# Binder design against a CorA family divalent cation transporter

The target is a CorA family divalent cation transporter from Pseudomonadota.

Target sequence: MTIIAAYYYNEGKRVREIRLDEHVELNENRSGFCWIALSEPTADELSAIQTTYNLHPLAIDNAMHPLCPPKLEVYNDELYVVAQTAELVGDRISYGKRAIFTGHNHLITVRHGNAGALGKLREQLEA

Starting binder sequence: MSKKSLEEIYLEELAKAYRKAKRKYNDPRIDRVYRTLTSFIRKASKLSIEDFIEIMEDFGIGPIIAILLALQ

Backbone model:
């Protein structure tokens, strides 16, 4: 697993890094914000994040399935999105999958197959 | 540098997608998605300009717009 970001913000300022097993209060904090971005987590790592942030169980199952269709769900004012991504790399199309969990006070993203802009550049050079 | 200028760009793109989706569908999920994403963008725009840019790149508003338009 690569942690692209794991940060807690308060009143517009990045306050600290988050450990993925750390409980971060998102409720009652009028200016708190959590940003977690992960690439290629294992099932155990996803399960820990689901438990910590009370994510929808089916969202985790869908994020791990290689053929998960595009999905958009709204649950308790939280948005869950699964999208297949496609990037043009030279003359080839590189496919990936992204799961996005966002609400008023957080963004949690999970990528498989596609490591994002910075990770993509590094991996292309290594391939 | 004005953070609201970049914020306005993202909100305008979202609003365009919302209007297209509402013209084709009368699905209440579209309204909920629009409100949640608007709130998220406005909250993220209060961060530093560097953090806001990083978060919006990770968020990837393009795939979300594509899914909204594909709710046909």
């Amino acid at each position: 697993m690569t942690i692209i970001a794991a940060y807690y913000y308060n009143e517009g300022k990045r306050v600290r890094e988050i450990r993925l097993d750390e409980h971060v209060e998102l409720n009652e904090n009028r200016s708190g914000f959590c940003w977690i971005a992960l690439s290629e987590p294992t099932a155990d790592e996803l399960s820990a994040i689901q438990t910590t942030y009370n994510l929808h169980p089916l969202a985790i199952d869908n994020a791990m399935h290689p053929l998960c269709p595009p999905k958009l769900e709204v649950y308790n004012d939280e948005l869950y999105v699964v999208a297949q991504t496609a990037e043009l790399v030279g003359d080839r199309i590189s496919y990936g999958k992204r799961a996005i969990f966002t609400g008023h006070n957080h963004l949690i993203t999970v990528r498989h197959g596609n490591a994002g802009a910075l990770g993509k550049l590094r991996e292309q050079l290594e391939a | 540098m004005s953070k609201k200028s970049l914020e306005e760009i993202y909100l305008e793109e979202l609003a365009k997608a919302y209007r297209k989706a509402k013209r084709k569908y009368n699905d209440p999920r579209i309204d909920r998605v629009y409100r949640t994403l608007t709130s998220f963008i406005r909250k993220a725009s209060k961060l530093s300009i560097e953090d806001f840019i990083e978060i919006m790149e990770d968020f990837g508003i393009g795939p979300i717009i594509a899914i909204l338009l594909a709710l046909q």

Nothing here is measured in an experiment: all structures and binding effects are computed predictions.

1. With Leu47His, the complex is predicted to be looser than with the starting binder, which remains the working design. The binder's Leu47 sits in a loop against target Tyr9 and Gly12. Histidine keeps both contacts and also reaches target Phe33, so lost packing does not explain the result. A more polar side chain may suit this aromatic patch less well.

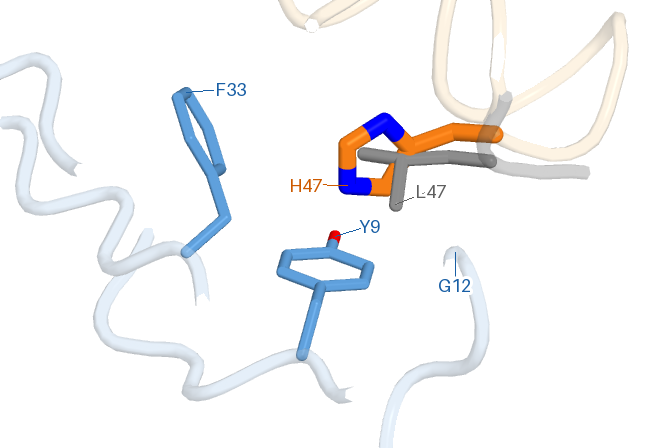
Leu47His, with the old side chain in gray, the new one in orange, and target Tyr9, Gly12 and Phe33 in blue. The close-ups each come from a single predicted structure, whose polar contacts are dashed; only those that persist from model to model count as bonds in the text.

2. With Ile67Leu, predicted binding stays put, and the change is not kept. Ile67, in binder helix 4, rests on target Leu72, whereas leucine only grazes target Pro70, Lys71 and Val81 through Ala83. The exact shape of this hydrophobic side chain seems to matter little.

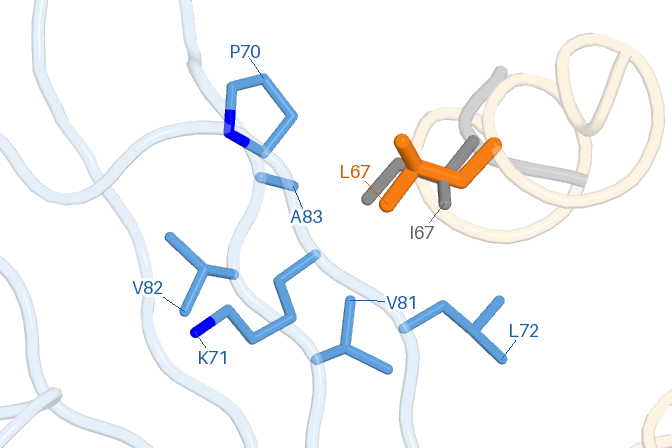
Ile67Leu beside target Pro70 through Leu72 and Val81 through Ala83.

3. Against the working design, the Ile55Tyr variant is computed to bind far worse and is dropped. Ile55, in binder helix 3, fits against target Tyr9, Phe33 and Trp35. Tyrosine trades target Tyr9 for Leu107, and binder helix 2 loses its packing against target Val74 and Leu79. The larger ring probably fits poorly among the aromatics and disturbs the wider interface.

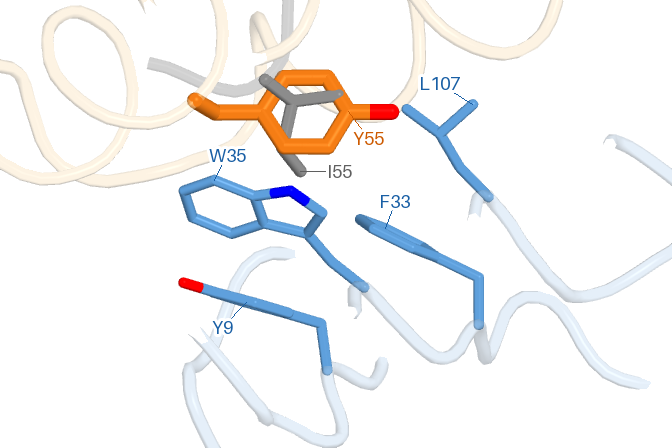
Ile55Tyr with target Tyr9, Phe33, Trp35 and Leu107.

4. The complex bearing Asp58Lys is expected to be much looser, so aspartate stays. Asp58, in binder helix 3, hydrogen-bonds to target Trp35 and Thr109, forms a salt bridge with target Arg111 and makes a backbone hydrogen bond to target Arg98. Lysine retains only packing against Trp35, and the binder shifts position. A positive charge likely suits this site poorly, given the neighboring arginines.

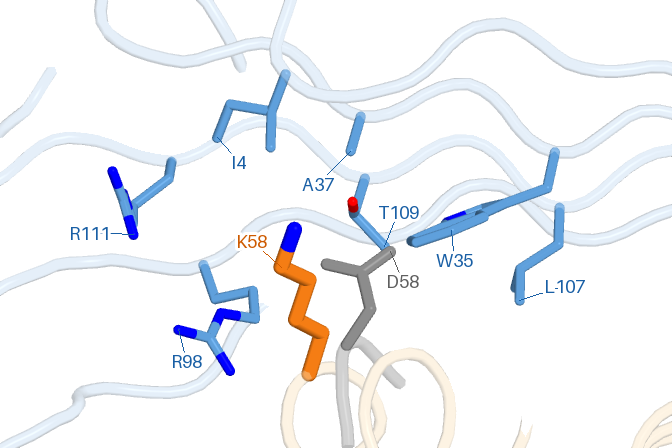
Asp58Lys among target residues including Trp35, Arg98, Thr109 and Arg111.

5. Modelled binding holds steady with Leu68Asn, which is not adopted. Neither side chain makes a lasting target contact from this position in binder helix 4, which may be why a polar replacement is tolerated. Contacts come and go elsewhere with no clear net effect.

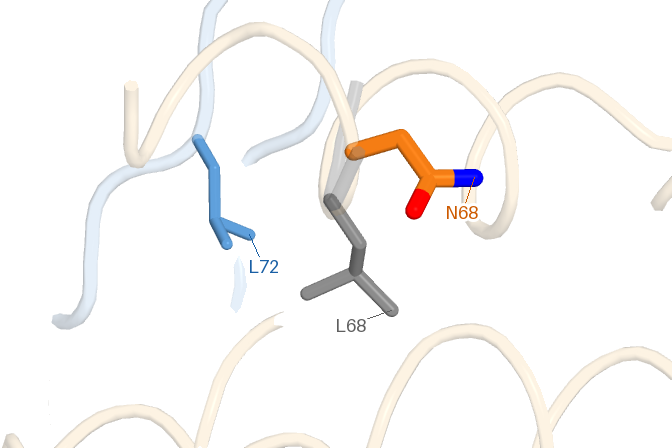
Leu68Asn with target Leu72.

6. The Phe40Tyr variant is predicted to bind about as well as the working design and is set aside. Phe40, in binder helix 2, lies against target Phe33 and Leu107. Tyrosine preserves this packing and adds hydrogen bonds to the target backbone at Gly103, His104 and His106. Losses elsewhere may offset them, including the hydrogen bond from binder Ser39 to target His104.

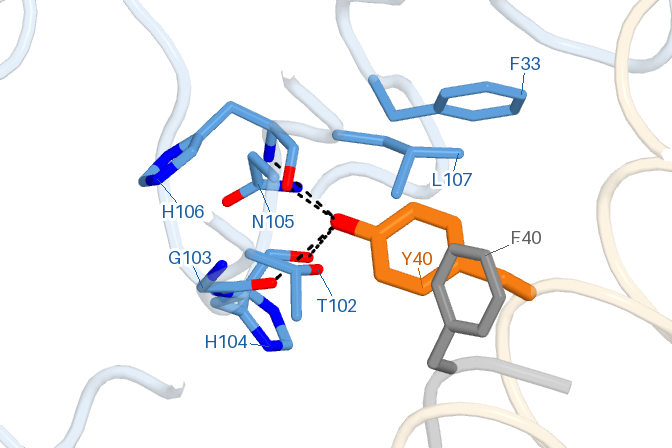
Phe40Tyr with target Phe33 and Thr102 through Leu107.

7. With Phe59Leu, the complex is predicted to be tighter, and this variant becomes the working design. Phe59, in binder helix 3, touches target Ile100, Thr102 and Leu107, and leucine keeps only the latter pair. Meanwhile, binder Arg29 gains packing against target Leu72, and binder Glu57 gains a backbone hydrogen bond to target Arg98. The smaller side chain may let the binder settle better, although both gains also occur separately in variants that bring no improvement.

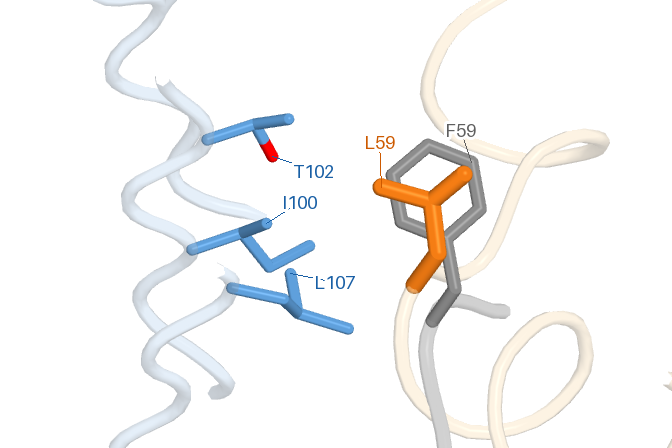
Phe59Leu with target Ile100, Thr102 and Leu107.

8. Computed binding stays level with Lys46Pro, so the working design keeps lysine. Either residue only brushes target Gly12. Proline usually disrupts helices, but this position is at the end of binder helix 2, where it may cost little.

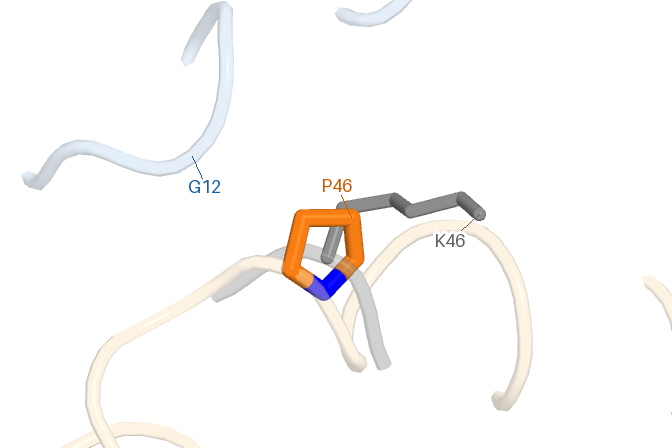
Lys46Pro near target Gly12.

9. Compared with the working design, Ile55Arg is predicted to bind far worse and is discarded. Arginine still touches target Trp35 and hydrogen-bonds to target Tyr9, but it gives up target Phe33 and brings a positive charge close to target Arg14. Together with the tyrosine result, this suggests that the site needs a compact, nonpolar side chain.

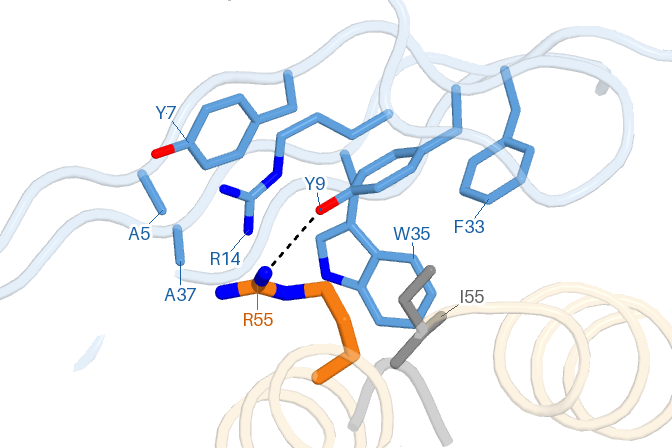
Ile55Arg among target residues including Tyr9, Arg14, Phe33 and Trp35.

10. The modelled complex is much looser with Asp58Leu, and the change is dropped. Leucine preserves the packing against target Trp35 and the backbone hydrogen bond to target Arg98. It cannot hydrogen-bond to target Trp35 and Thr109 or pair with target Arg111 as aspartate does. Since leucine is similar in shape and uncharged, losing the carboxylate appears costly even without charge repulsion.

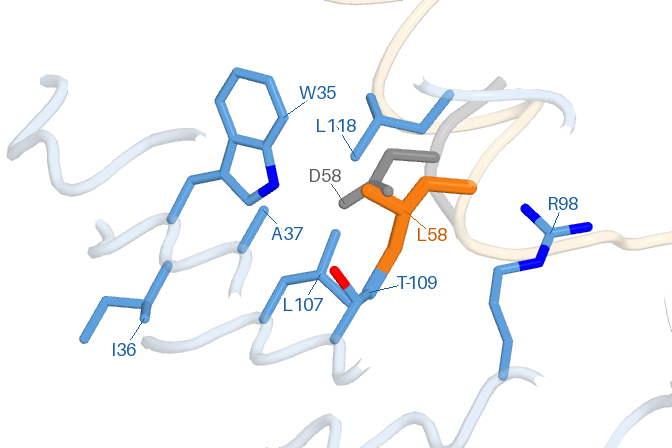
Asp58Leu among target residues including Trp35, Arg98, Leu107 and Thr109.

11. Predicted binding stays put with Arg29Lys, which is not carried forward. From binder helix 2, both residues hydrogen-bond to the backbone of target Leu72. Lysine exchanges packing against target Leu72 and Val74 for a salt bridge with target Glu73, while binder Glu54 loses its bridge to target Arg14. These effects may roughly cancel.

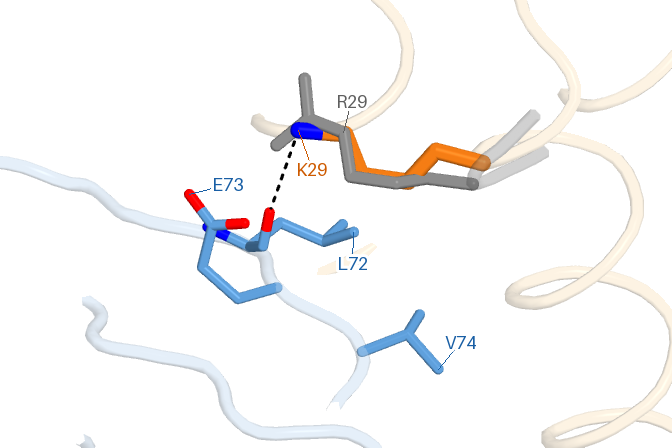
Arg29Lys with target Leu72, Glu73 and Val74.

12. The Asp58Trp variant is computed to bind far worse than the working design and is rejected. Tryptophan spreads over target Ile4, Trp35, Ala37, Leu38, Thr109 and Arg111, with a backbone hydrogen bond to Thr109. However, the carboxylate's interactions disappear, and binder Arg29 lets go of target Leu72. Broader packing apparently cannot replace the polar network that lysine and leucine also break.

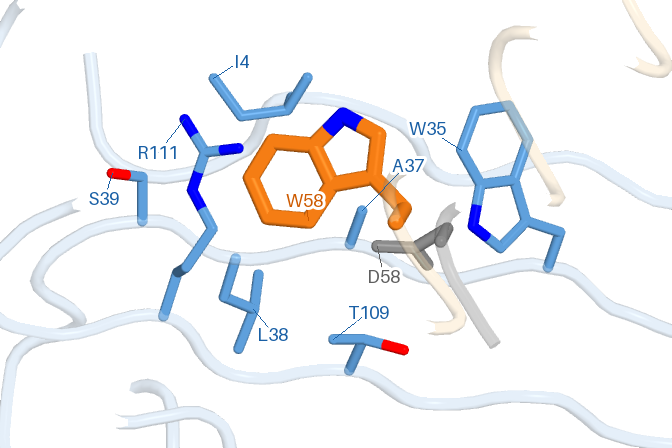
Asp58Trp among target residues including Ile4, Trp35, Ala37, Thr109 and Arg111.

13. The complex bearing Thr36Ile is expected to be tighter, and the change joins Phe59Leu in the working design. Thr36, in binder helix 2, hydrogen-bonds to the backbone of target Asp77 and touches target Thr102. Isoleucine instead nestles against target Asp77, Glu78 and Gly103. Further along the helix, binder Ser39, Phe40 and Ala44 gain packing against target His104, His106 and Phe33, respectively. Better seating of the helix may outweigh the lost hydrogen bond and other losses, such as the salt bridge from binder Glu54 to target Arg14.

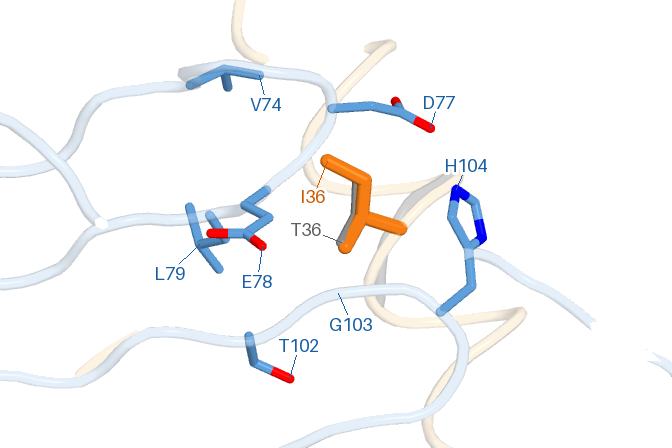
Thr36Ile among target residues including Asp77, Glu78, Thr102 and Gly103.

14. Modelled binding is essentially unchanged with Val33Ala, and valine stays. Val33, in binder helix 2, rests against target Leu72 and Leu79, which alanine only skims. No other contacts change, so this hydrophobic packing seems to contribute little.

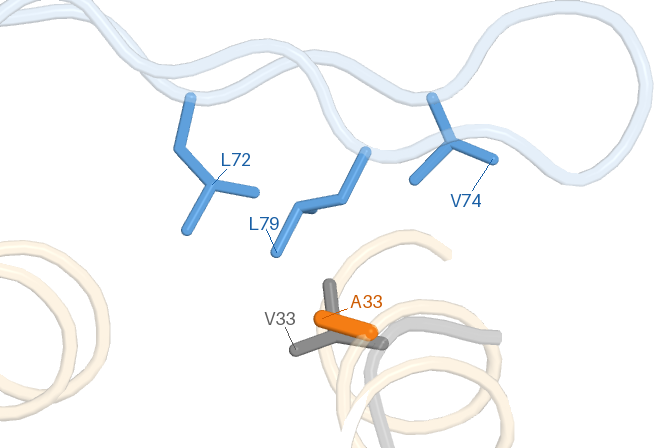
Val33Ala with target Leu72, Val74 and Leu79.

15. Set against the working design, Lys46Arg gives equivalent predicted binding and is not kept. Arginine retains the charge and, like lysine and proline, hardly reaches target Gly12. This fits a position on the fringe of the interface.

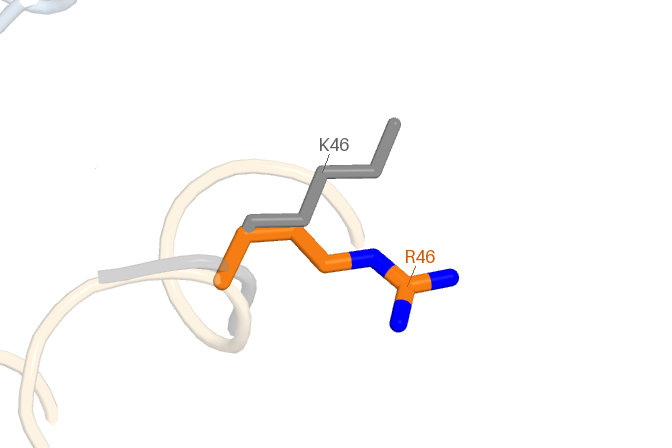
Lys46Arg, with no target residue close enough to be drawn.

16. With Ile67Ala, the complex is predicted to be about as tight as with the working design, which keeps isoleucine. Binder Ile67 now contacts target Pro70, Leu72 and Ala83, while alanine reaches only Leu72. Binder Asp58 also loses a salt bridge to target Arg98. As with leucine, reduced packing at position 67 appears to be tolerated.

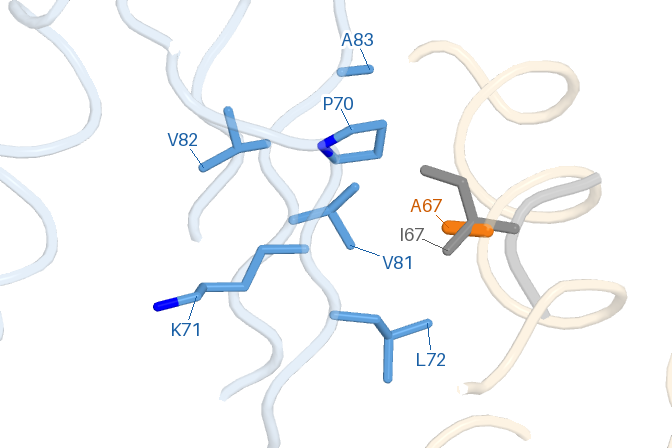
Ile67Ala beside target Pro70 through Leu72 and Val81 through Ala83.

The best design overall carries Thr36Ile and Phe59Leu. It is predicted to bind far better than the starting binder, and its interface is modelled with confidence.

Final binder sequence: MSKKSLEEIYLEELAKAYRKAKRKYNDPRIDRVYRILTSFIRKASKLSIEDFIEIMEDLGIGPIIAILLALQ

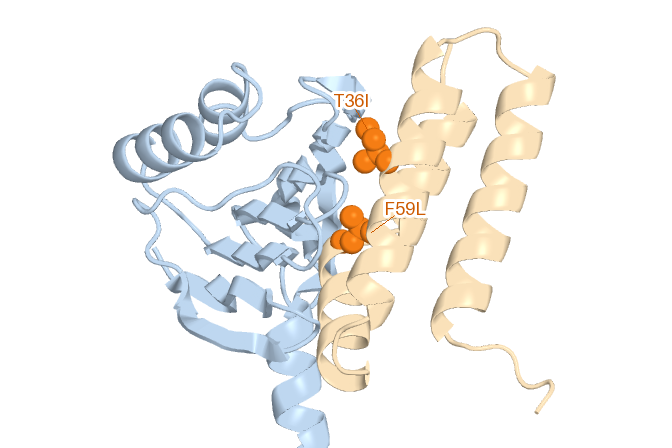
The whole final complex, with the target in pale blue, the binder in pale orange, and the Thr36Ile and Phe59Leu side chains as orange spheres.

For this target, the predictions favor a binder anchored by positions 55 and 58 of helix 3. Position 58 calls for aspartate, whose carboxylate engages target Trp35, Thr109 and Arg111. Position 55 calls for a compact hydrophobic residue such as isoleucine against target Phe33 and Trp35. The predictions also prefer leucine to phenylalanine at binder position 59, beside target Thr102 and Leu107, and isoleucine to threonine at binder position 36, beside target Asp77, Glu78 and Gly103.

Binder positions 29, 33, 40, 46, 67 and 68 tolerate the changes tried without benefit, even where these add hydrogen bonds or a salt bridge. The predictions argue against histidine in place of binder Leu47, and most strongly against bulky or positively charged residues at position 55 and any loss of the carboxylate at position 58.